Editing a nanobody against the bacterial transcriptional regulator BlaI

Target sequence: MFSPLEAEVMRVIWRKGSATVREVWLALRDDGKRLAYTTVMTVMVRLHEKGLLRRVKEGKGYRYFPTQPHETLLRRFAMAVVDRLVAVFGEPAVSYLAEIVAERRRR

Starting nanobody, numbered sequentially along its chain: QVQLVESGGGLVQAGGSLRLSCAASGFTFSTYAMAWYRQAPGKEREWVAAINSFGSVAKYADSVKGRFTISRDNAKNTVYLQMNSLKPEDTAVYYCYVDYGKDYWGQGTQVTVSA

A model of the two together, with the target as the first chain:
């Protein structure tokens, strides 16, 4: 599972297709998040260590690329959430989730 | 063992075209971003282009935008650099690159563009 900051960083990189630490840092500032540059760098290195980003050298730093398309990773996270609900509450959780999803789609 | 082997370099007149290839082995090529660099005589190695693992996103140095195209064929474990409208300033040794825990470089292929 992503931390909230990890998720936001990944969303920025998916939106851009690729990004350096500076590009992510600036994008987050534009969204109103005033984070230290080194905080953003640490998160991006962590995502790389988890295999969610690959990178190449670009100047003195790195350009990061998601390892999977946005939809593929989203599907994997959705499945993991469902699996966790089933592990905690059993198969009835699937029926309720399906009903809630159907309800949201009608709105 | 990670190996990157460039080919396709040569001598070409200004305005001409070349296509470079980089054959990769020793790692799961299809899950790694790849890049091209170049080094002109007496200059530092400079980044030229990069491509994501599935080939859908590419980025270019300003000096080559609109003239060069990076692509890849994951079935052949090969990354390409199509170079059009070549200028004498593009004369350099071109290197393929991957970050696979550390930096790995090919041996390079010479591109020479005559006026």

All structures and binding effects here were computed rather than measured, and experiments might show otherwise.

1. The first variant combined Ala33→Leu in the binder's CDR1 with Ile51→Gln in CDR2. Ala33 had rested against target Phe65, which Ile51 only grazed. The key point was that the pair strengthened the predicted interaction, and this variant became the working design. Leu33 reached both Arg54 and Phe65 of the target, while Gln51 made no lasting contact. Among other shifts, binder Asn52 and Phe54 engaged target Pro66, and binder Trp47 replaced Ala35 against target Val56. Leucine's longer reach may have improved the packing, but the two edits were not tested separately.

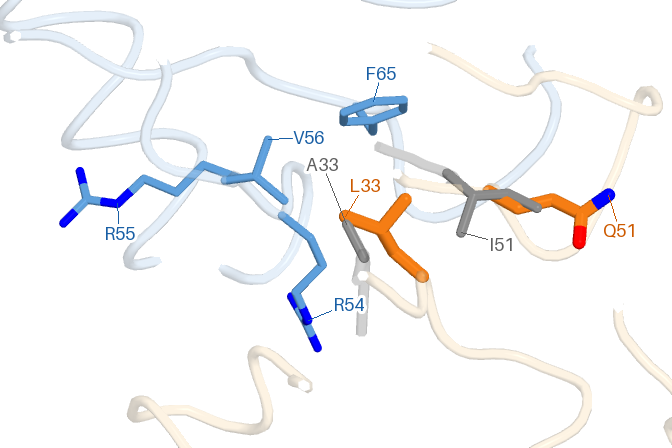
Ala33→Leu and Ile51→Gln near target Arg54, Val56 and Phe65, with old side chains gray, new ones orange and target residues blue. Here and below, any dashes link polar atoms that lie close in one sampled model; the description keeps to bonds found in a majority of the models.

2. Phe54→His altered a CDR2 ring that lay along target Pro66, Thr67, Gln68 and Pro69. In the model, this variant seemed to bind far less strongly than the working design. It had no reliable placement on the target, but the smaller, more polar ring was plausibly a poor match for a stretch bounded by prolines.

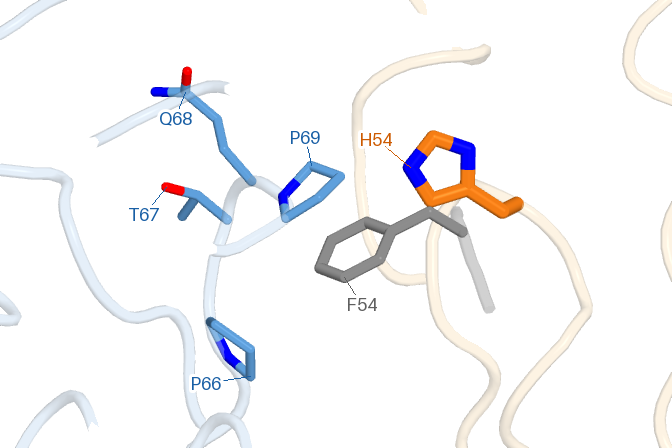
Phe54→His, overlaid on the earlier design's pose, beside target Pro66 through Pro69.

3. The binder was changed by Ala50→Val, at a CDR2 residue touching target Phe65. What followed was a severe impairment of predicted binding. No convincing bound arrangement emerged. A space suited to a methyl group may have been too tight for branched valine.

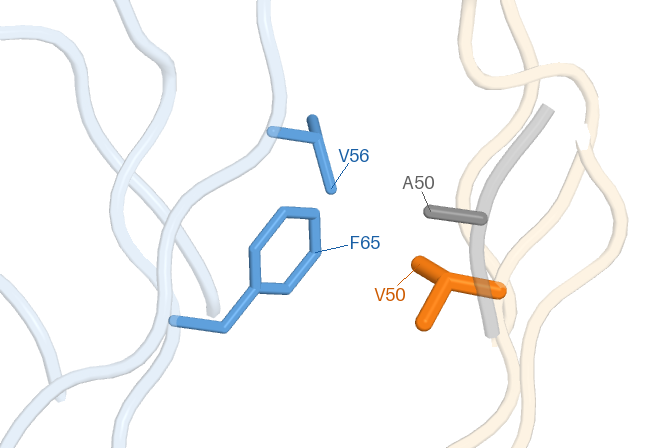
Ala50→Val with target Val56 and Phe65.

4. Thr31→Ala and Tyr32→Val came together in CDR1, where Thr31 had no stable contact and Tyr32 leaned on target Arg54. Compared with the working design, the pair was predicted to reduce affinity greatly. Neither new residue held on to the target, although binder Leu33 picked up target Arg55. Aromatic rings pair well with arginine, so losing the tyrosine was a likely cause, though not an isolated one.

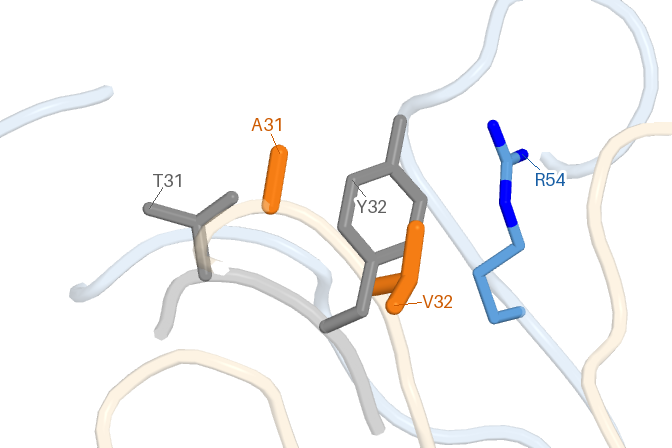
Thr31→Ala and Tyr32→Val near target Arg54.

5. Asn52→Ser and Val57→Asp both fell in CDR2. Asn52 had touched target Phe65 and hydrogen-bonded to the backbone of Pro66, while Val57 had met target Gly17 and Phe65. The main finding was a much weaker predicted interaction. Neither replacement kept a steady contact. Serine may have been too short for the hydrogen bond, and aspartate too polar for valine's packing role.

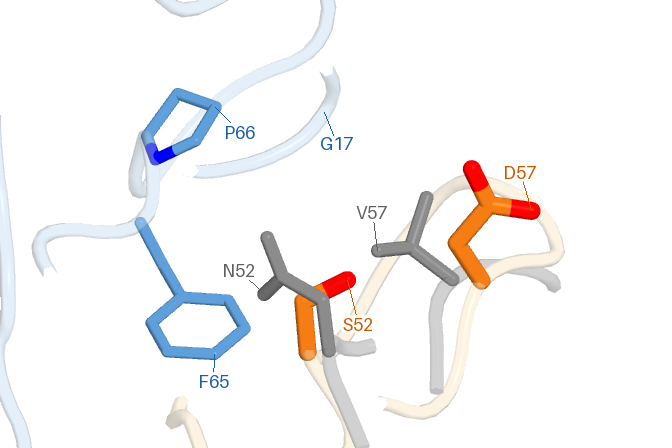
Asn52→Ser and Val57→Asp with target Gly17, Phe65 and Pro66.

6. Asp99→Trp replaced a CDR3 residue that sat against target His48 and Arg54. Asp99 had also hydrogen-bonded to target His48, to the backbone of target Arg55 and, through its own backbone, to Arg54. The modelled variant appeared to bind much more weakly than the working design. Its position on the target was uncertain. A bulky indole probably could neither fit the site nor accept hydrogen bonds as the carboxylate had.

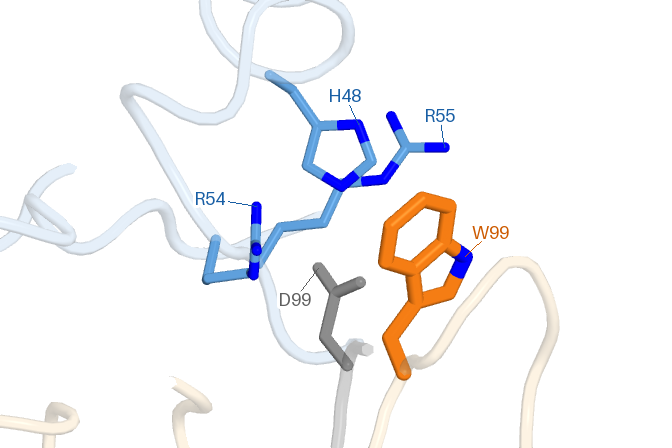
Asp99→Trp with target His48, Arg54 and Arg55.

7. Tyr32→Trp and Asn52→Tyr enlarged two binder residues, the first in contact with target Arg54 and the second with target Phe65 and Pro66. A large impairment of computed binding followed. The complex could not be modelled with confidence. Either ring might have crowded the interface, and tyrosine was unlikely to reproduce asparagine's hydrogen bond.

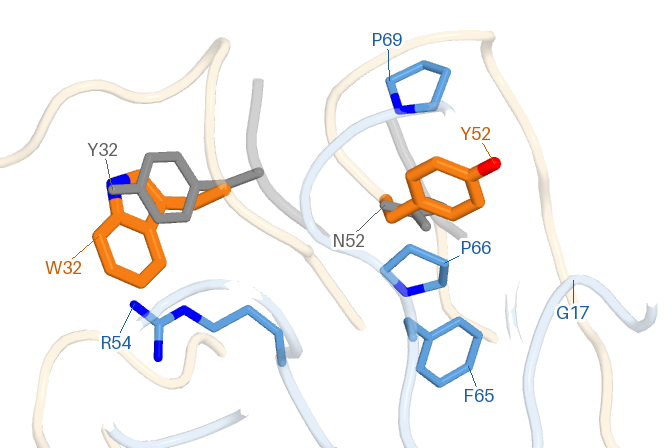
Tyr32→Trp and Asn52→Tyr near target Arg54, Phe65 and Pro66.

8. Asn52→Val, made alone, exchanged the amide beside target Phe65 and Pro66 for a nonpolar group of similar size. Relative to the working design, it was predicted to reduce affinity. Val52 still touched Phe65, but the hydrogen bond to the Pro66 backbone was gone, and binder Leu33 lost target Arg54. This suggested that packing alone did not replace what asparagine supplied.

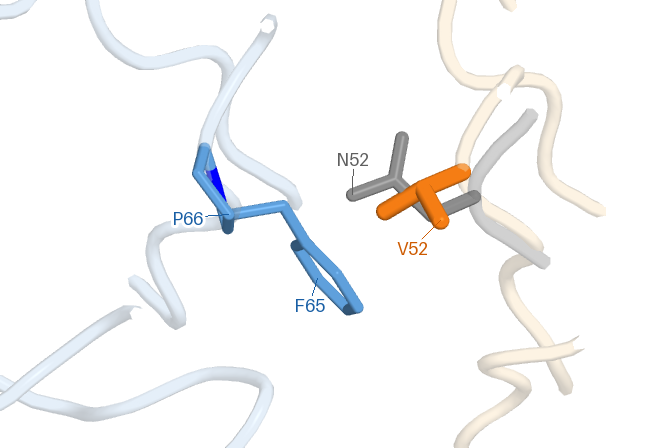
Asn52→Val beside target Phe65 and Pro66.

9. Leu33→Asp put a charge where leucine had contacted target Arg54 and Phe65. The essential result was a sharply weakened predicted interaction, with no dependable bound structure. Although a nearby arginine might seem to invite an acid, the cost of burying a carboxylate against phenylalanine probably outweighed any attraction.

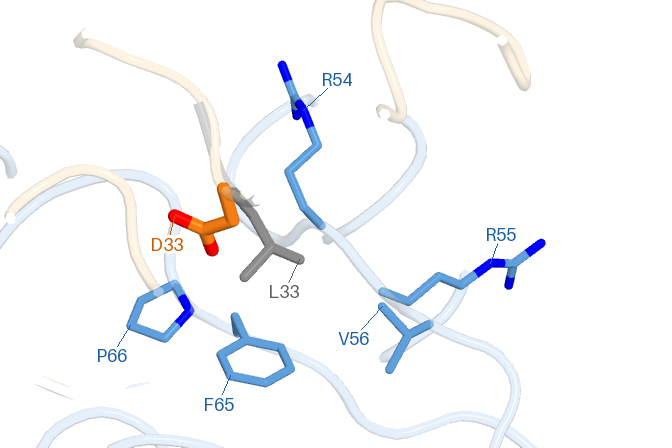
Leu33→Asp, overlaid on the earlier design's pose, near target Arg54, Val56 and Phe65.

10. Asp99→Tyr returned to the residue bonded to target His48, Arg54 and Arg55. By prediction, this variant bound far less strongly than the working design. Its contacts could not be assigned reliably. The hydroxyl apparently did not make up for the lost carboxylate, and, as with tryptophan, the ring may have been too large.

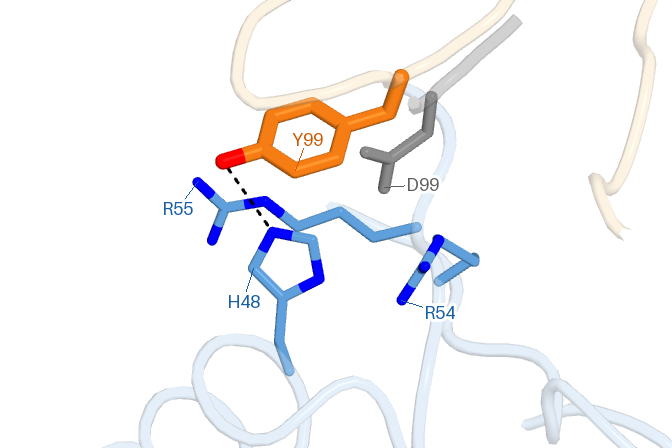
Asp99→Tyr with target His48, Arg54 and Arg55.

11. The binder was changed by Lys59→Trp in CDR2, where lysine had stretched across target Ser18, Arg63 and Phe65. The consequence was a steep fall in expected binding. No trustworthy pose was found. A flexible chain may have fitted among these residues in a way that a broad, rigid ring could not.

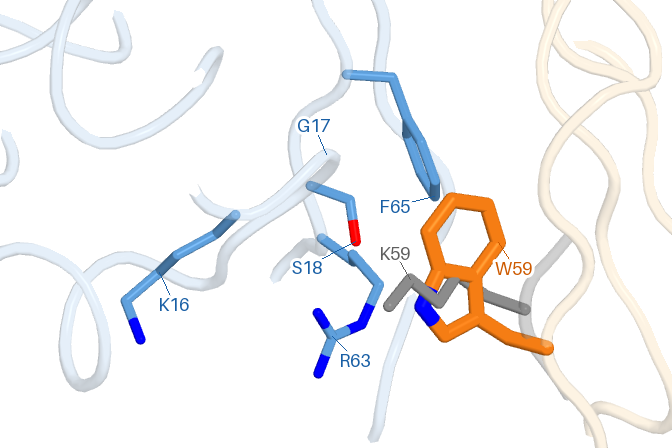
Lys59→Trp near target Ser18, Arg63 and Phe65.

12. Phe54→Trp and Asp99→Pro altered both the ring on target Pro66 through Pro69 and the acid at target His48, Arg54 and Arg55. Against the working design, they were predicted to lower affinity drastically. The binding mode was left unresolved. Proline lacks both a carboxylate and a backbone NH, which could have sufficed, so little could be concluded about tryptophan alone.

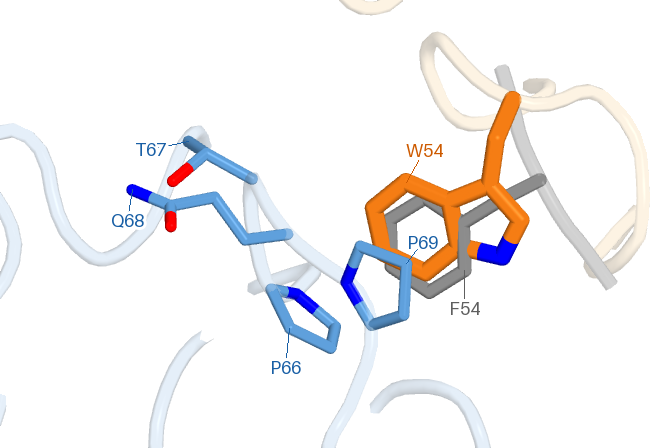
Phe54→Trp beside target Pro66 through Pro69.

13. Leu33→Tyr was paired with Phe54→His, replacing the binder's contacts with target Arg54 and Phe65 and with target Pro66 through Pro69, respectively. What stood out was a far weaker modelled interaction, again without a credible pose. His54 had already been very damaging in variant 2, so the effect of Tyr33 remained unknown.

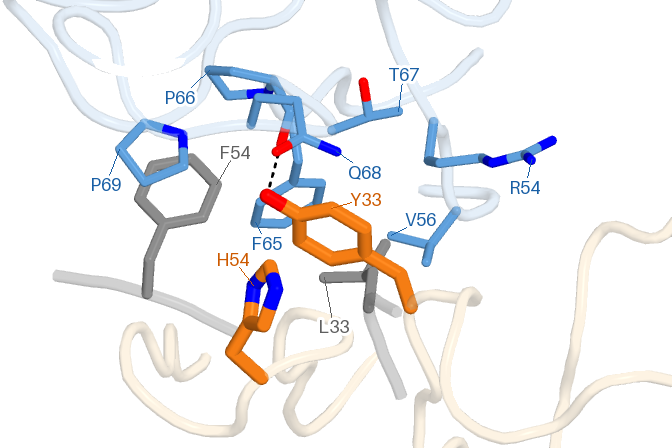
Leu33→Tyr and Phe54→His near target Arg54 and Phe65 through Pro69.

14. Phe54→Leu kept a hydrophobic side chain where the ring had covered target Pro66 through Pro69. The variant seemed, in the calculation, to bind much less strongly than the working design. It could not be placed with any certainty. Hydrophobicity alone was apparently insufficient, perhaps because leucine lacks a broad, flat face.

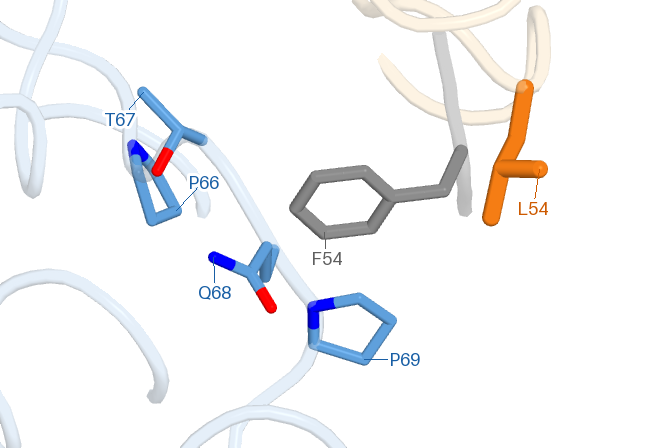
Phe54→Leu, overlaid on the earlier design's pose, beside target Pro66 through Pro69.

15. Phe54→Met gave the binder a flexible chain in place of the same ring on target Pro66 through Pro69. Heavy impairment of predicted binding ensued, and no well-defined complex formed in the model. Methionine adapts to many nonpolar surfaces, so this result also pointed to a need for phenylalanine's shape.

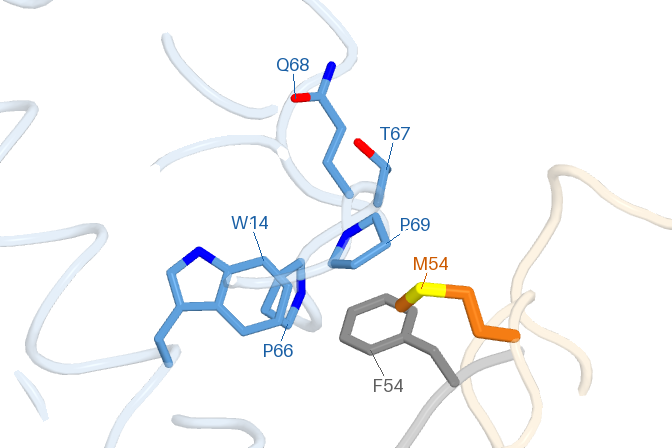
Phe54→Met with target Trp14 and Pro66 through Pro69.

16. Asp99→Glu added one methylene group to the acid contacting target His48, Arg54 and Arg55. Compared with the working design, it was predicted to enhance affinity, and it was carried forward alongside Leu33 and Gln51. Glu99 kept the same hydrogen bonds and packing partners, while binder Leu33 lost target Arg54. The contacts thus did not explain the gain, although the longer chain may have allowed better bonding geometry.

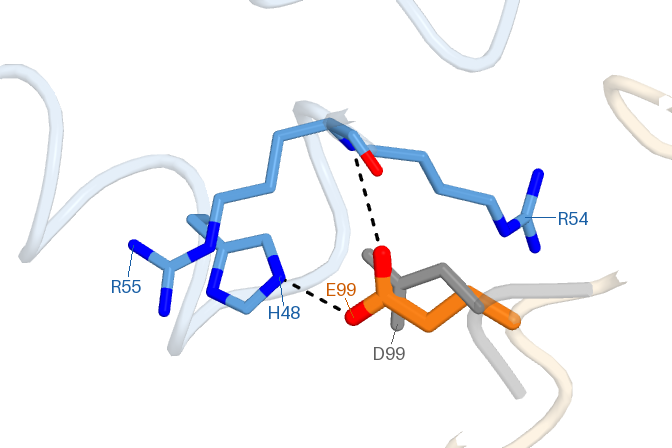
Asp99→Glu with target His48, Arg54 and Arg55.

17. Ala50→Ser and Phe54→Ile replaced the methyl group on target Phe65 and the ring on target Pro66 through Pro69. The thing to note was that they greatly weakened the predicted interaction. No firm picture of the contacts emerged. Losing phenylalanine fitted the earlier pattern, but serine's share could not be separated.

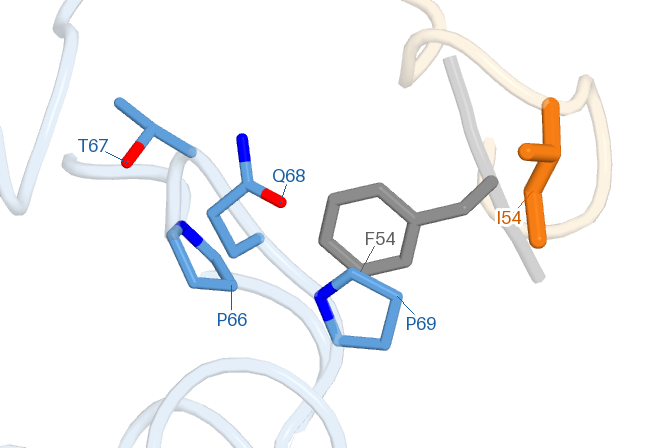
Phe54→Ile, overlaid on the earlier design's pose, beside target Pro66 through Pro69.

18. Val57→Asp came with the reversal Glu99→Asp. Val57 had touched target Gly17, and Glu99 had engaged target His48, Arg54 and Arg55. The modelled variant appeared to bind less strongly than the working design. Asp57 only brushed target Lys16 and Gly17. Asp99 kept its hydrogen bonds to His48 and Arg54 but lost the packing and the bond to Arg55, so the reversal probably explained part of the decline. Variant 5 differed from this one only in having Ser52, and its steeper loss again argued for asparagine there.

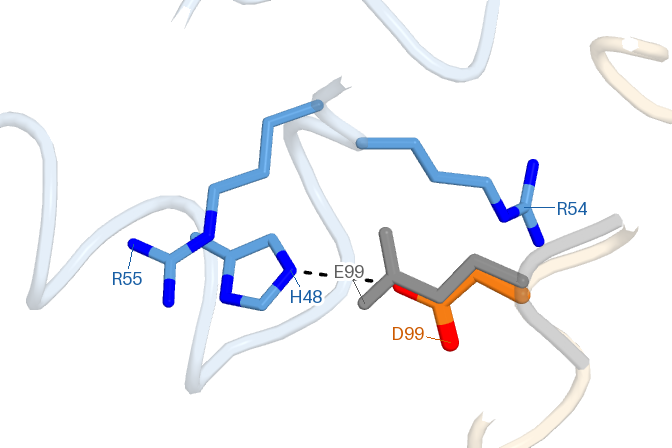
Glu99→Asp with target His48, Arg54 and Arg55.

The best design overall was variant 16, carrying Ala33→Leu, Ile51→Gln and Asp99→Glu. It was predicted to bind far better than the starting nanobody, with moderate confidence in the modelled interface.

Final sequence: QVQLVESGGGLVQAGGSLRLSCAASGFTFSTYLMAWYRQAPGKEREWVAAQNSFGSVAKYADSVKGRFTISRDNAKNTVYLQMNSLKPEDTAVYYCYVEYGKDYWGQGTQVTVSA

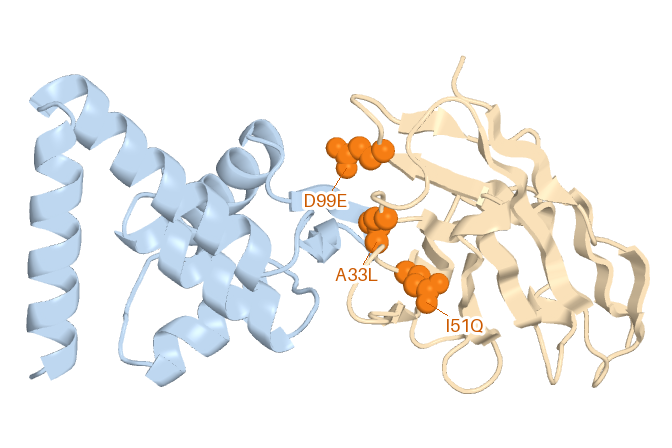
The final complex, with the target pale blue, the binder pale orange and side chains that differ from the start shown as orange spheres.

The predictions favored a binder that surrounded target Phe65 with closely fitted side chains: nonpolar leucine at 33, small alanine at 50, flexible lysine at 59, and asparagine at 52, which also bonded to the target backbone. They favored phenylalanine at binder position 54 to cover target Pro66 through Pro69, and an acid at 99, preferably glutamate, to meet target His48, Arg54 and Arg55. Binder Tyr32 on target Arg54 and binder Val57 on target Gly17 seemed worth keeping, though both were changed only in paired edits. The binder's framework residues Tyr37 and Trp47 also contacted the target but were never varied, and Gln51 had no demonstrated role of its own.

The predictions disfavored extra bulk at binder position 50, large rings at 59 or 99, an acid at 33, loss of the amide at 52, and histidine or aliphatic substitutes at 54.